# Mutating a nanobody against a Perkinsela leucine-rich repeat protein

The target is a leucine-rich repeat protein from Perkinsela sp. CCAP 1560/4: MVVDGLPATMKDLRLSNNQFIGEISLESLPERLQYLDIANNQLSGAICLTSLPPALIQLFLEGNHFEGSLDLTQLPTTLQSIQLCDNIFSGTIDLGHLPPTVSHLSASNNNLSGTLRVPPSVQFTREGNTKLTLEFMPEKELF

The starting nanobody, numbered sequentially along its chain, is: DVQLVESGGGLVQPGGSLRLSCAASESFIVGYLMAWYRQGPGEQRELVAVIYSDGRTKYADSVKGRFTISRDNAKNMVYLLMSNLRPEDTAVYYCNRDEYGPWGQGTQVTVSS

Predicted starting complex, target first:
């Protein structure tokens, strides 16, 4: 699947609920892109998340055959919602460098593993990752 | 993408009681400090009551002895039982996890003679 040559002014790319196959590169997306939805296709291969468009607000990749590890340490500072569920992503993930704007991250039904600290600023879902263990942050004393 | 739905507010006479409910999305409250806040007309949102993951509670001085916060982790619910209500308790009430940025719509509590 090729997404090169999109208009530089494009803010919204929605290709969800199709039968697209093969790999996709996110590095060449328009710099002004704010909404990317490629959910529920048959896309495969690894995904690089370290060169996303700097204005991105929503990233919806769920319901594909994406695999490999995730690097969430270089996400755009505009990002709010991340949907990665229902893929075959594997390995450990680090939520310690999420932009403060991120309030939702879904990673359910993958092959993620290891011990994971979830910041209280984010709602994280991980059901169906049988080797993944959560560790909660210390609670503040209020009043 | 709604994480929090507050309910149970309404119009009540001084001295009355209300029980507020906060329905959270799956797994939102387990392991986290939860709190009730309120915002009166023209005021900033203020912290009212806190319940920690271990069940400890703390209250603003203005509501101590009248309000009781509780949680039900299995149902993803947080509650605020308000007794002996006063006109100054009139506000929109919100629940949230500490440090979580998005807010629900809140539930209006109005205490009037």
């Amino acid at each position: 699947m090729v997404v090169d040559g999109l208009p530089a002014t494009m803010k919204d790319l929605r290709l969800s609920n199709n039968q697209f196959i093969g790999e996709i590169s996110l590095e060449s997306l328009p710099e002004r892109l704010q909404y990317l939805d490629i959910a529920n296709n048959q896309l495969s291969g690894a995904i690089c998340l370290t060169s996303l468009p700097p204005a991105l607000i929503q990233l919806f990749l769920e319901g594909n055959h994406f695999e490999g590890s995730l690097d969430l340490t270089q996400l755009p500072t505009t990002l709010q919602s991340i949907q990665l569920c229902d893929n075959i992503f594997s390995g450990t993930i680090d939520l310690g460098h999420l932009p403060p704007t991120v309030s939702h991250l879904s990673a359910s039904n993958n092959n993620l593993s290891g011990t994971l600290r979830v910041p209280p600023s984010v709602q994280f879902t991980r059901e169906g990752n049988t080797k993944l263990t959560l560790e909660f942050m210390p609670e503040k004393e209020l009043f | 993408d709604v994480q929090l739905v507050e309910s149970g507010g309404g119009l009540v006479q001084p001295g009355g009681s209300l029980r507020l409910s906060c329905a959270a999305s799956e797994s939102f409250i387990v392991g986290y400090l939860m709190a009730w806040y309120r915002q009166g007309p023209g005021e900033q949102r203020e912290l009212v009551a806190v319940i920690y993951s271990d069940g400890r509670t703390k209250y603003a001085d203005s509501v101590k002895g009248r309000f009781t916060i509780s949680r039900d982790n299995a149902k993803n619910m947080v509650y605020l039982l308000m007794s002996n209500l006063r006109p100054e308790d009139t506000a929109v009430y919100y629940c949230n996890r500490d440090e979580y940025g998005p807010w629900g719509q809140g539930t209006q509590v109005t205490v009037s003679s």

All structures, and all judgments of whether binding rises, falls or holds, are computed rather than measured.

## Histidine in place of Asp98

What does histidine do in place of the nanobody's Asp98, a CDR3 residue that only grazes the target's Pro120, Lys140 and Leu142?

The mutation is predicted to be strongly beneficial, and the mutant becomes the baseline. His98 packs against Leu142, and the nanobody's Tyr100 gains a hydrogen bond to the backbone of target Ser103. A ring probably suits the nonpolar leucine better than a carboxylate does.

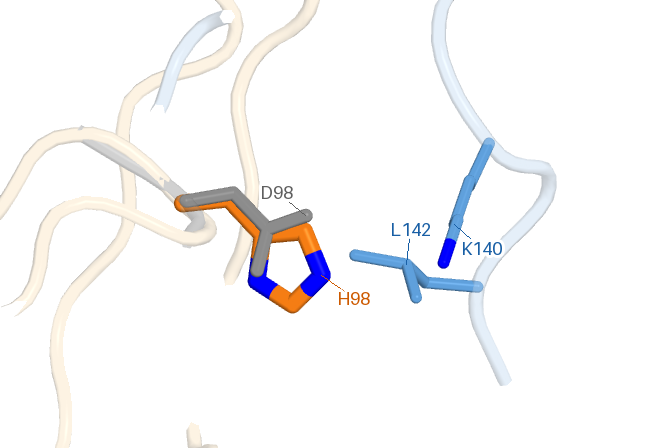
Histidine in place of Asp98 near Lys140 and Leu142, with the old side chain gray, the new one orange and target residues blue. Here and below, any dashes link polar atoms that lie close in one sampled model; a bond that most other predictions lack is treated as absent in the text.

## Threonine in place of Leu33

Leu33 in CDR1 rests against the target's Glu139 and Leu142, and its backbone hydrogen-bonds to Glu139. How does threonine fare here?

The predicted effect is positive, so Thr33 joins His98 in the baseline. Threonine keeps the backbone bond and adds a side-chain hydrogen bond to Glu139. Pairing a hydroxyl with this carboxylate apparently outweighs losing both the leucine's packing and a bond from the nanobody's Tyr52 to the backbone of target Lys140.

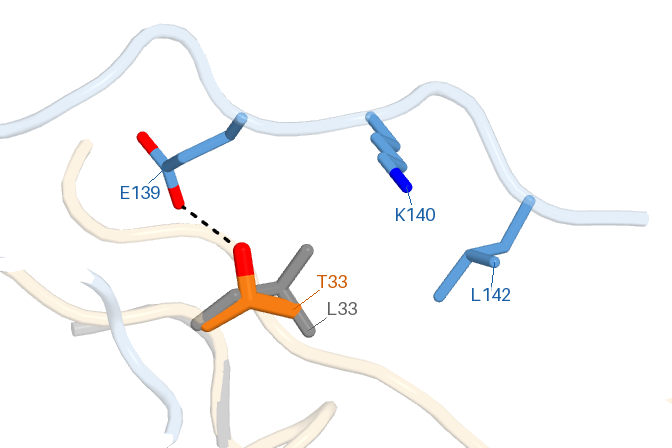
Threonine in place of Leu33, with target Glu139, Lys140 and Leu142.

## Aspartate in place of Glu99

What if aspartate replaces CDR3's Glu99, which lies against the target's Pro120 and Lys140 and forms a salt bridge with the lysine?

This is predicted to be strongly deleterious. Asp99 retains the salt bridge and the Pro120 contact but no longer packs along Lys140. Glutamate's extra reach may matter, though so small a difference hardly explains so large a drop.

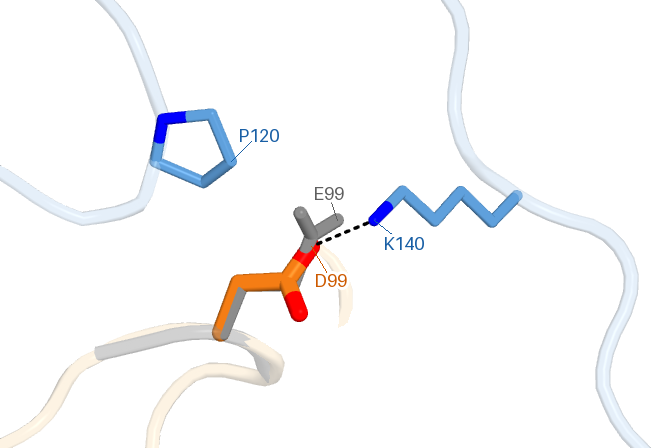
Aspartate in place of Glu99, with target Pro120 and Lys140.

## Tyrosine in place of Arg97

Arg97 in CDR3 hydrogen-bonds to the target's Gln123 and the backbone of Pro120 and Val122, and also packs against Pro120. What happens with tyrosine?

The predicted effect is sharply negative, and the mutant cannot be placed reliably on the target. Arginine can donate several hydrogen bonds at once, a role that a single hydroxyl is unlikely to fill.

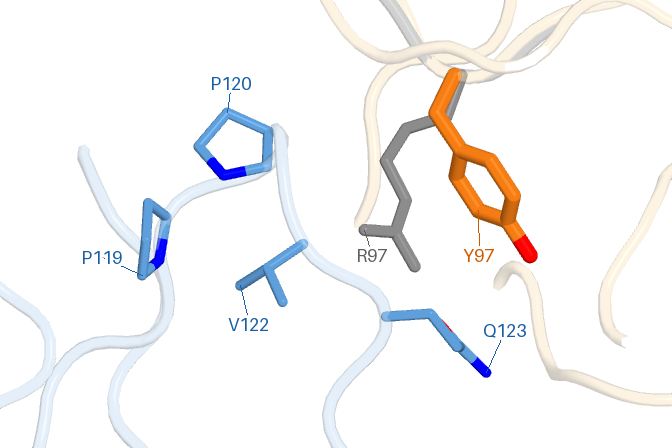
Tyrosine in place of Arg97, overlaid on the baseline pose, with target Pro120, Val122 and Gln123.

## Aspartate in place of Ser27, isoleucine in place of Ser53

CDR1's Ser27 hydrogen-bonds to target Gln123, while CDR2's Ser53 bonds to target Glu139 through both backbone and side chain. How do aspartate at 27 and isoleucine at 53 fare together?

The pair is predicted to be highly deleterious, leaving no dependable model of the complex. Isoleucine is bulkier and has no hydroxyl for Glu139, a plausible cause, but the two mutations' effects cannot be separated.

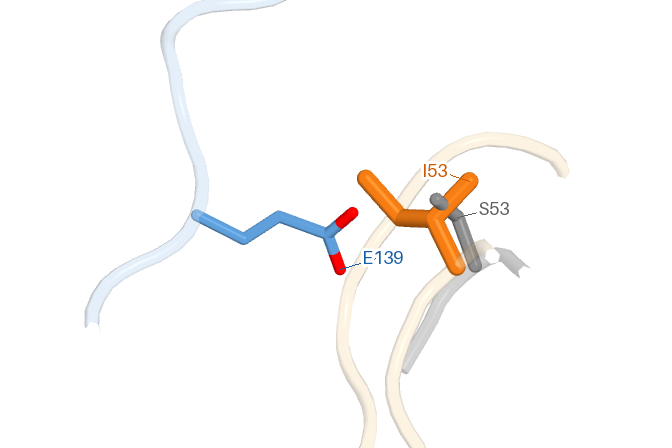
Isoleucine in place of Ser53, overlaid on the baseline pose, with target Glu139.

## Lysine in place of Tyr32

What comes of lysine in place of CDR1's Tyr32, whose ring sits against the target's Pro120 and Phe136?

The predicted effect is strongly negative, and the binding arrangement becomes uncertain. This nonpolar patch probably prefers a flat ring to a flexible, charged chain.

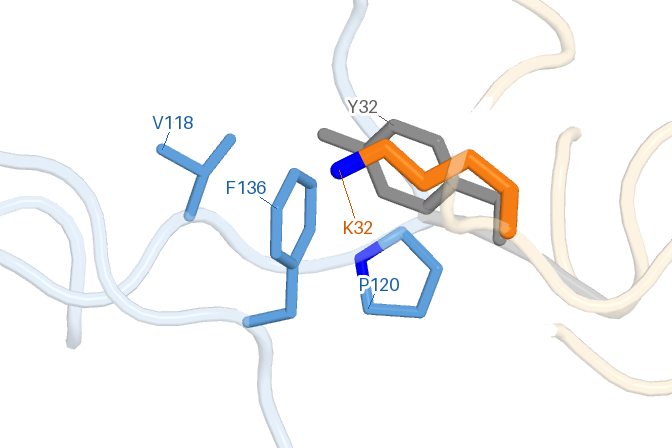
Lysine in place of Tyr32, overlaid on the baseline pose, with target Val118, Pro120 and Phe136.

## Serine in place of Phe28, valine in place of Tyr59

Phe28 in CDR1 leans on target Gln123, and Tyr59 in CDR2 just brushes target Phe143. What follows from serine at 28 and valine at 59?

Together they are predicted to be severely deleterious, with no convincing fit to the target. Losing either ring could cost packing or unsettle the nanobody's own loops, and neither mutation can be singled out.

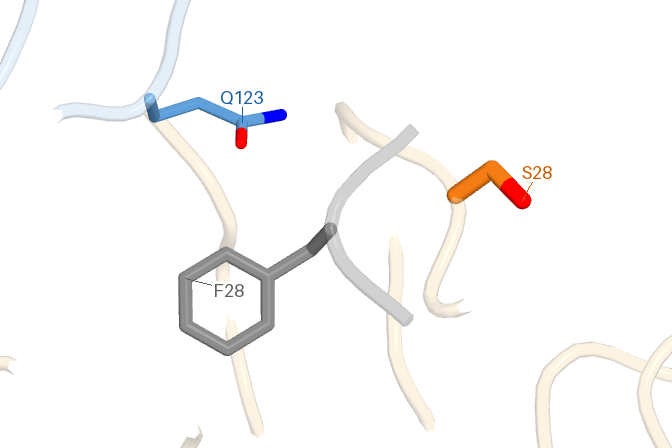
Serine in place of Phe28, overlaid on the baseline pose, with target Gln123.

## Leucine in place of Tyr100

Tyr100 in CDR3 lies across the target's Ser103, Ser121 and Val122. What does leucine do in its place?

It has a large negative predicted effect, and its contacts cannot be assigned with confidence. Leucine is hydrophobic but presumably lacks the broad face needed to span these residues.

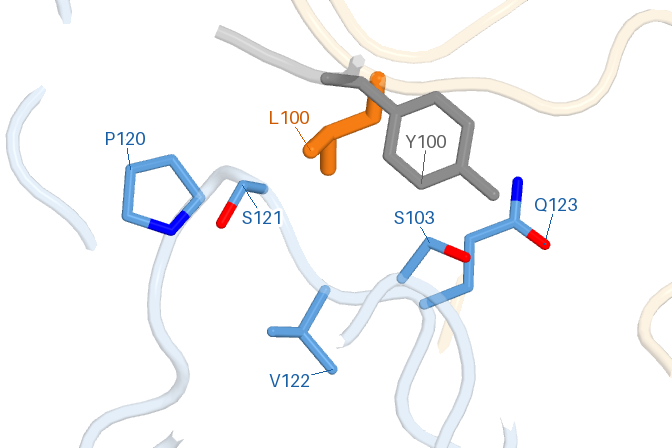
Leucine in place of Tyr100, with target Ser103, Ser121 and Val122.

## Lysine in place of Arg56, leucine in place of Arg97

CDR2's Arg56 forms a salt bridge with target Glu141, and Arg97 bonds to target Pro120, Val122 and Gln123. What if they become lysine and leucine, respectively?

The combination is predicted to be strongly deleterious, and no trustworthy complex emerges. Lysine preserves the charge at 56, whereas leucine's side chain cannot hydrogen-bond. That and the tyrosine result make position 97 the likelier cause, without proving it.

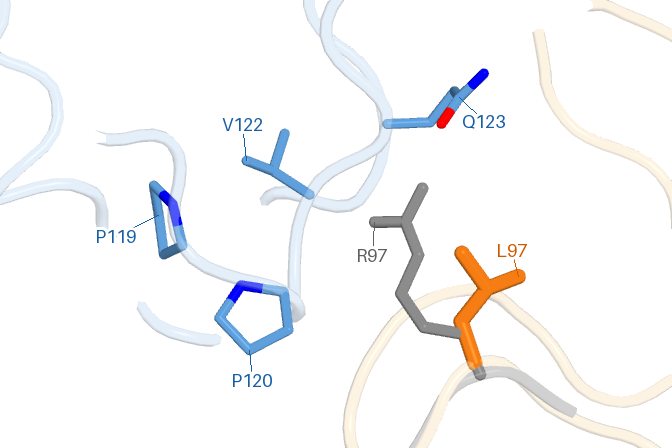
Leucine in place of Arg97, overlaid on the baseline pose, with target Pro120, Val122 and Gln123.

## Leucine in place of Val50

How does leucine compare with CDR2's Val50, which nestles against Leu142 and Phe143 at the end of the target chain?

The predicted effect is steeply negative, with the nanobody's placement left in doubt. Both side chains are nonpolar, so the longer leucine may simply crowd a snug site.

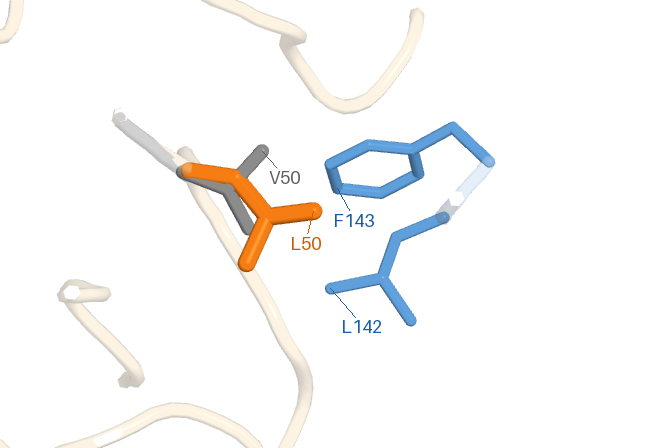
Leucine in place of Val50, overlaid on the baseline pose, with target Leu142 and Phe143.

## Proline in place of Glu99

What about proline in place of Glu99, the nanobody residue that touches target Pro120 and pairs with target Lys140?

Proline is predicted to be highly deleterious and yields no reliable pose. It removes the charge and may distort CDR3. Like aspartate, it also lacks glutamate's reach.

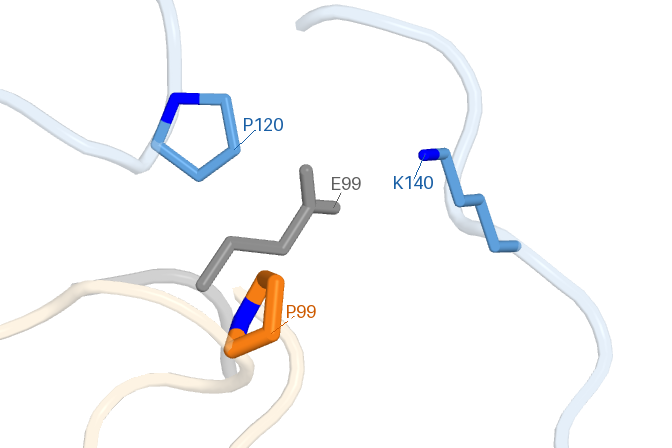
Proline in place of Glu99, overlaid on the baseline pose, with target Pro120 and Lys140.

## Threonine in place of Ser53

The nanobody's Ser53 holds target Glu139 with backbone and side-chain hydrogen bonds. What does threonine change?

The predicted effect is strongly negative, and the interface can no longer be modelled confidently. A hydroxyl alone seems insufficient. Threonine, like isoleucine, branches next to the backbone, which may leave too little room for Glu139.

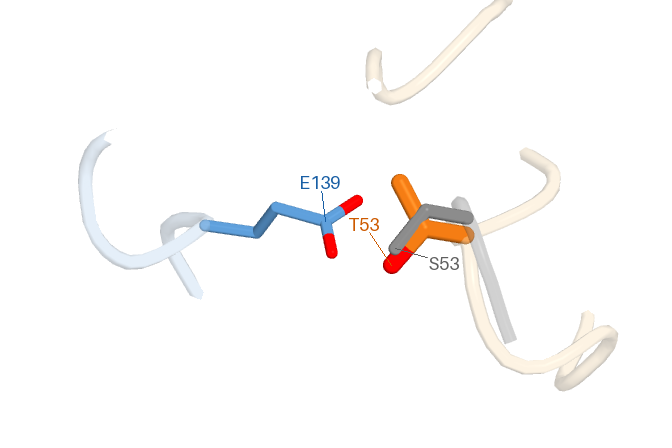
Threonine in place of Ser53, overlaid on the baseline pose, with target Glu139.

## Lysine in place of Ser27, isoleucine in place of Arg56

What happens with lysine in place of Ser27, which bonds to target Gln123, and isoleucine in place of Arg56, which pairs with target Glu141?

This mutant is predicted to be severely deleterious, with no settled position on the target. Isoleucine cannot form the salt bridge, and lysine may be too long at 27. Either could be responsible.

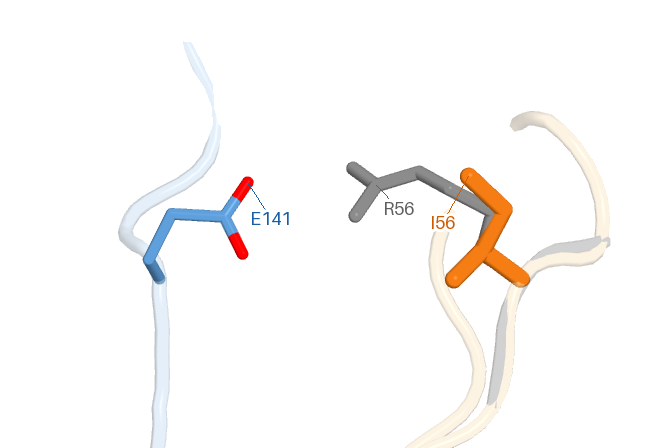
Isoleucine in place of Arg56, overlaid on the baseline pose, with target Glu141.

## Serine in place of Tyr100

How does serine fare in place of the nanobody's Tyr100, which covers target Ser103, Ser121 and Val122?

A large negative effect is predicted, and the docking is unreliable. Serine has a hydroxyl but no ring, so it probably leaves this surface bare.

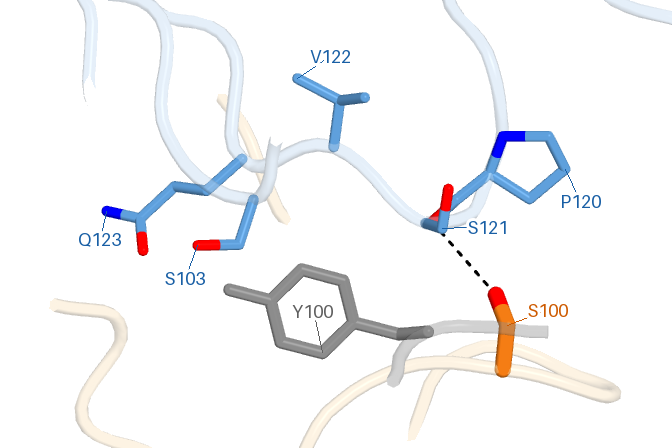
Serine in place of Tyr100, with target Ser103, Ser121 and Val122.

## Threonine in place of Ser27

What does threonine do in place of the nanobody's Ser27, a hydrogen-bond partner of target Gln123?

It is predicted to be neutral, and the baseline keeps serine. Thr27 makes the same bond, and its extra methyl group appears to be tolerated here, unlike at position 53.

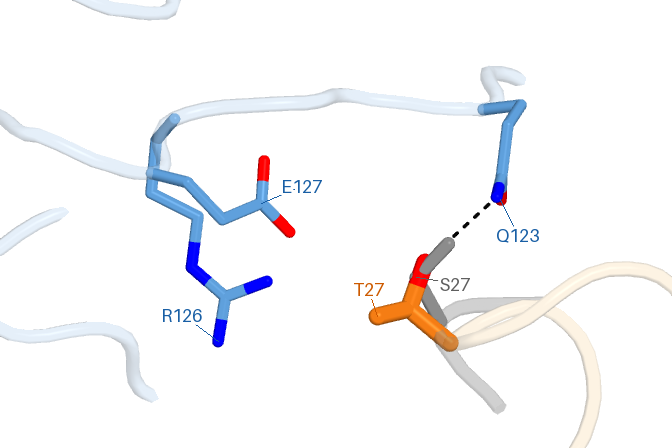
Threonine in place of Ser27, with target Gln123, Arg126 and Glu127.

## Arginine in place of Tyr100

And what of arginine in place of the nanobody's Tyr100, against target Ser103, Ser121 and Val122?

Arginine is predicted to be strongly deleterious, giving no credible binding geometry. Together with leucine and serine, it suggests that the aromatic ring matters more than hydrophobicity, polarity or size alone.

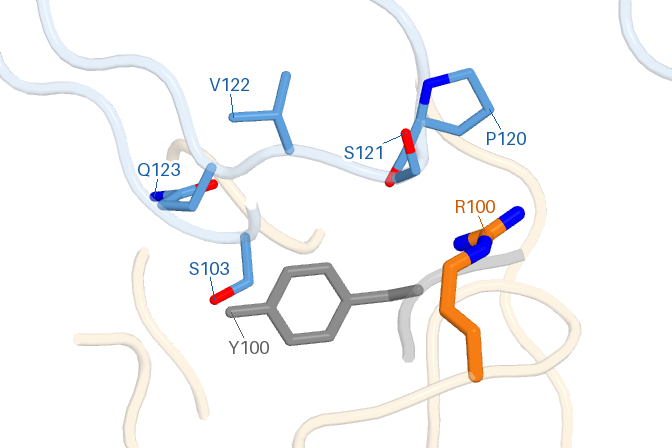
Arginine in place of Tyr100, overlaid on the baseline pose, with target Ser103, Ser121 and Val122.

## Phenylalanine in place of Tyr32, tryptophan in place of Gly101

The nanobody's Tyr32 packs against target Pro120 and Phe136, while Gly101 in CDR3 makes no consistent contact. What do phenylalanine at 32 and tryptophan at 101 do together?

The pair is predicted to be beneficial and enters the baseline. Phe32 keeps the old contacts and adds target Val118. Trp101 lies against target Gln80, Thr101 and Ser103 and hydrogen-bonds to the Thr101 backbone. The wider contact surface probably explains the gain, though neither mutation was tested alone.

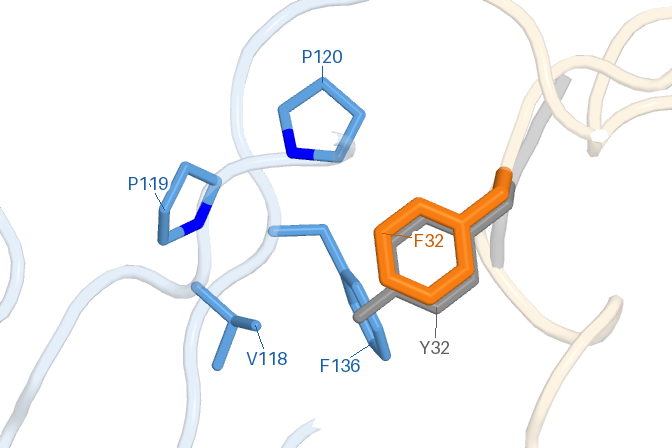
Phenylalanine in place of Tyr32, with target Val118, Pro120 and Phe136.

## What the target wants from a binder

The best design carries Phe32, Thr33, His98 and Trp101. It is predicted to bind far better than the starting nanobody, with moderate confidence in the modelled interface.

Its sequence is: DVQLVESGGGLVQPGGSLRLSCAASESFIVGFTMAWYRQGPGEQRELVAVIYSDGRTKYADSVKGRFTISRDNAKNMVYLLMSNLRPEDTAVYYCNRHEYWPWGQGTQVTVSS

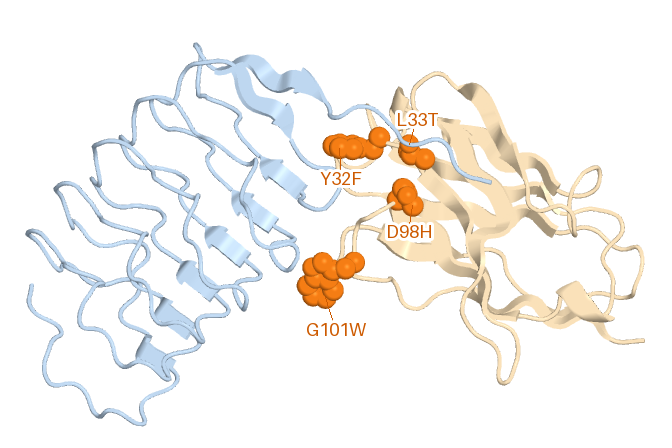
The final complex, with the target pale blue, the nanobody pale orange and the mutated side chains as orange spheres.

Around the target's Pro120 to Gln123, the predictions favor arginine at nanobody position 97 for its hydrogen bonds, and tyrosine at 100 for its broad ring. They also favor an aromatic residue at 32, where phenylalanine paired with tryptophan at 101 extends the interface. Position 27 accepts serine or threonine.

Along the target's tail, from Glu139 to Phe143, they favor nanobody Thr33 and Ser53 as hydroxyl partners for Glu139, and full-length Glu99 for Lys140. Nanobody His98 and the compact Val50 suit the nonpolar end of this tail. The nanobody's Arg56 and Lys58 pair with target Glu141, although neither was tested alone.

The predictions disfavor losing the rings at 32 or 100, replacing Arg97, shortening Glu99, or adding bulk at 50 or 53. Even conservative swaps can be costly at closely fitted positions, while the gains come from improving loose contacts and covering unused surface.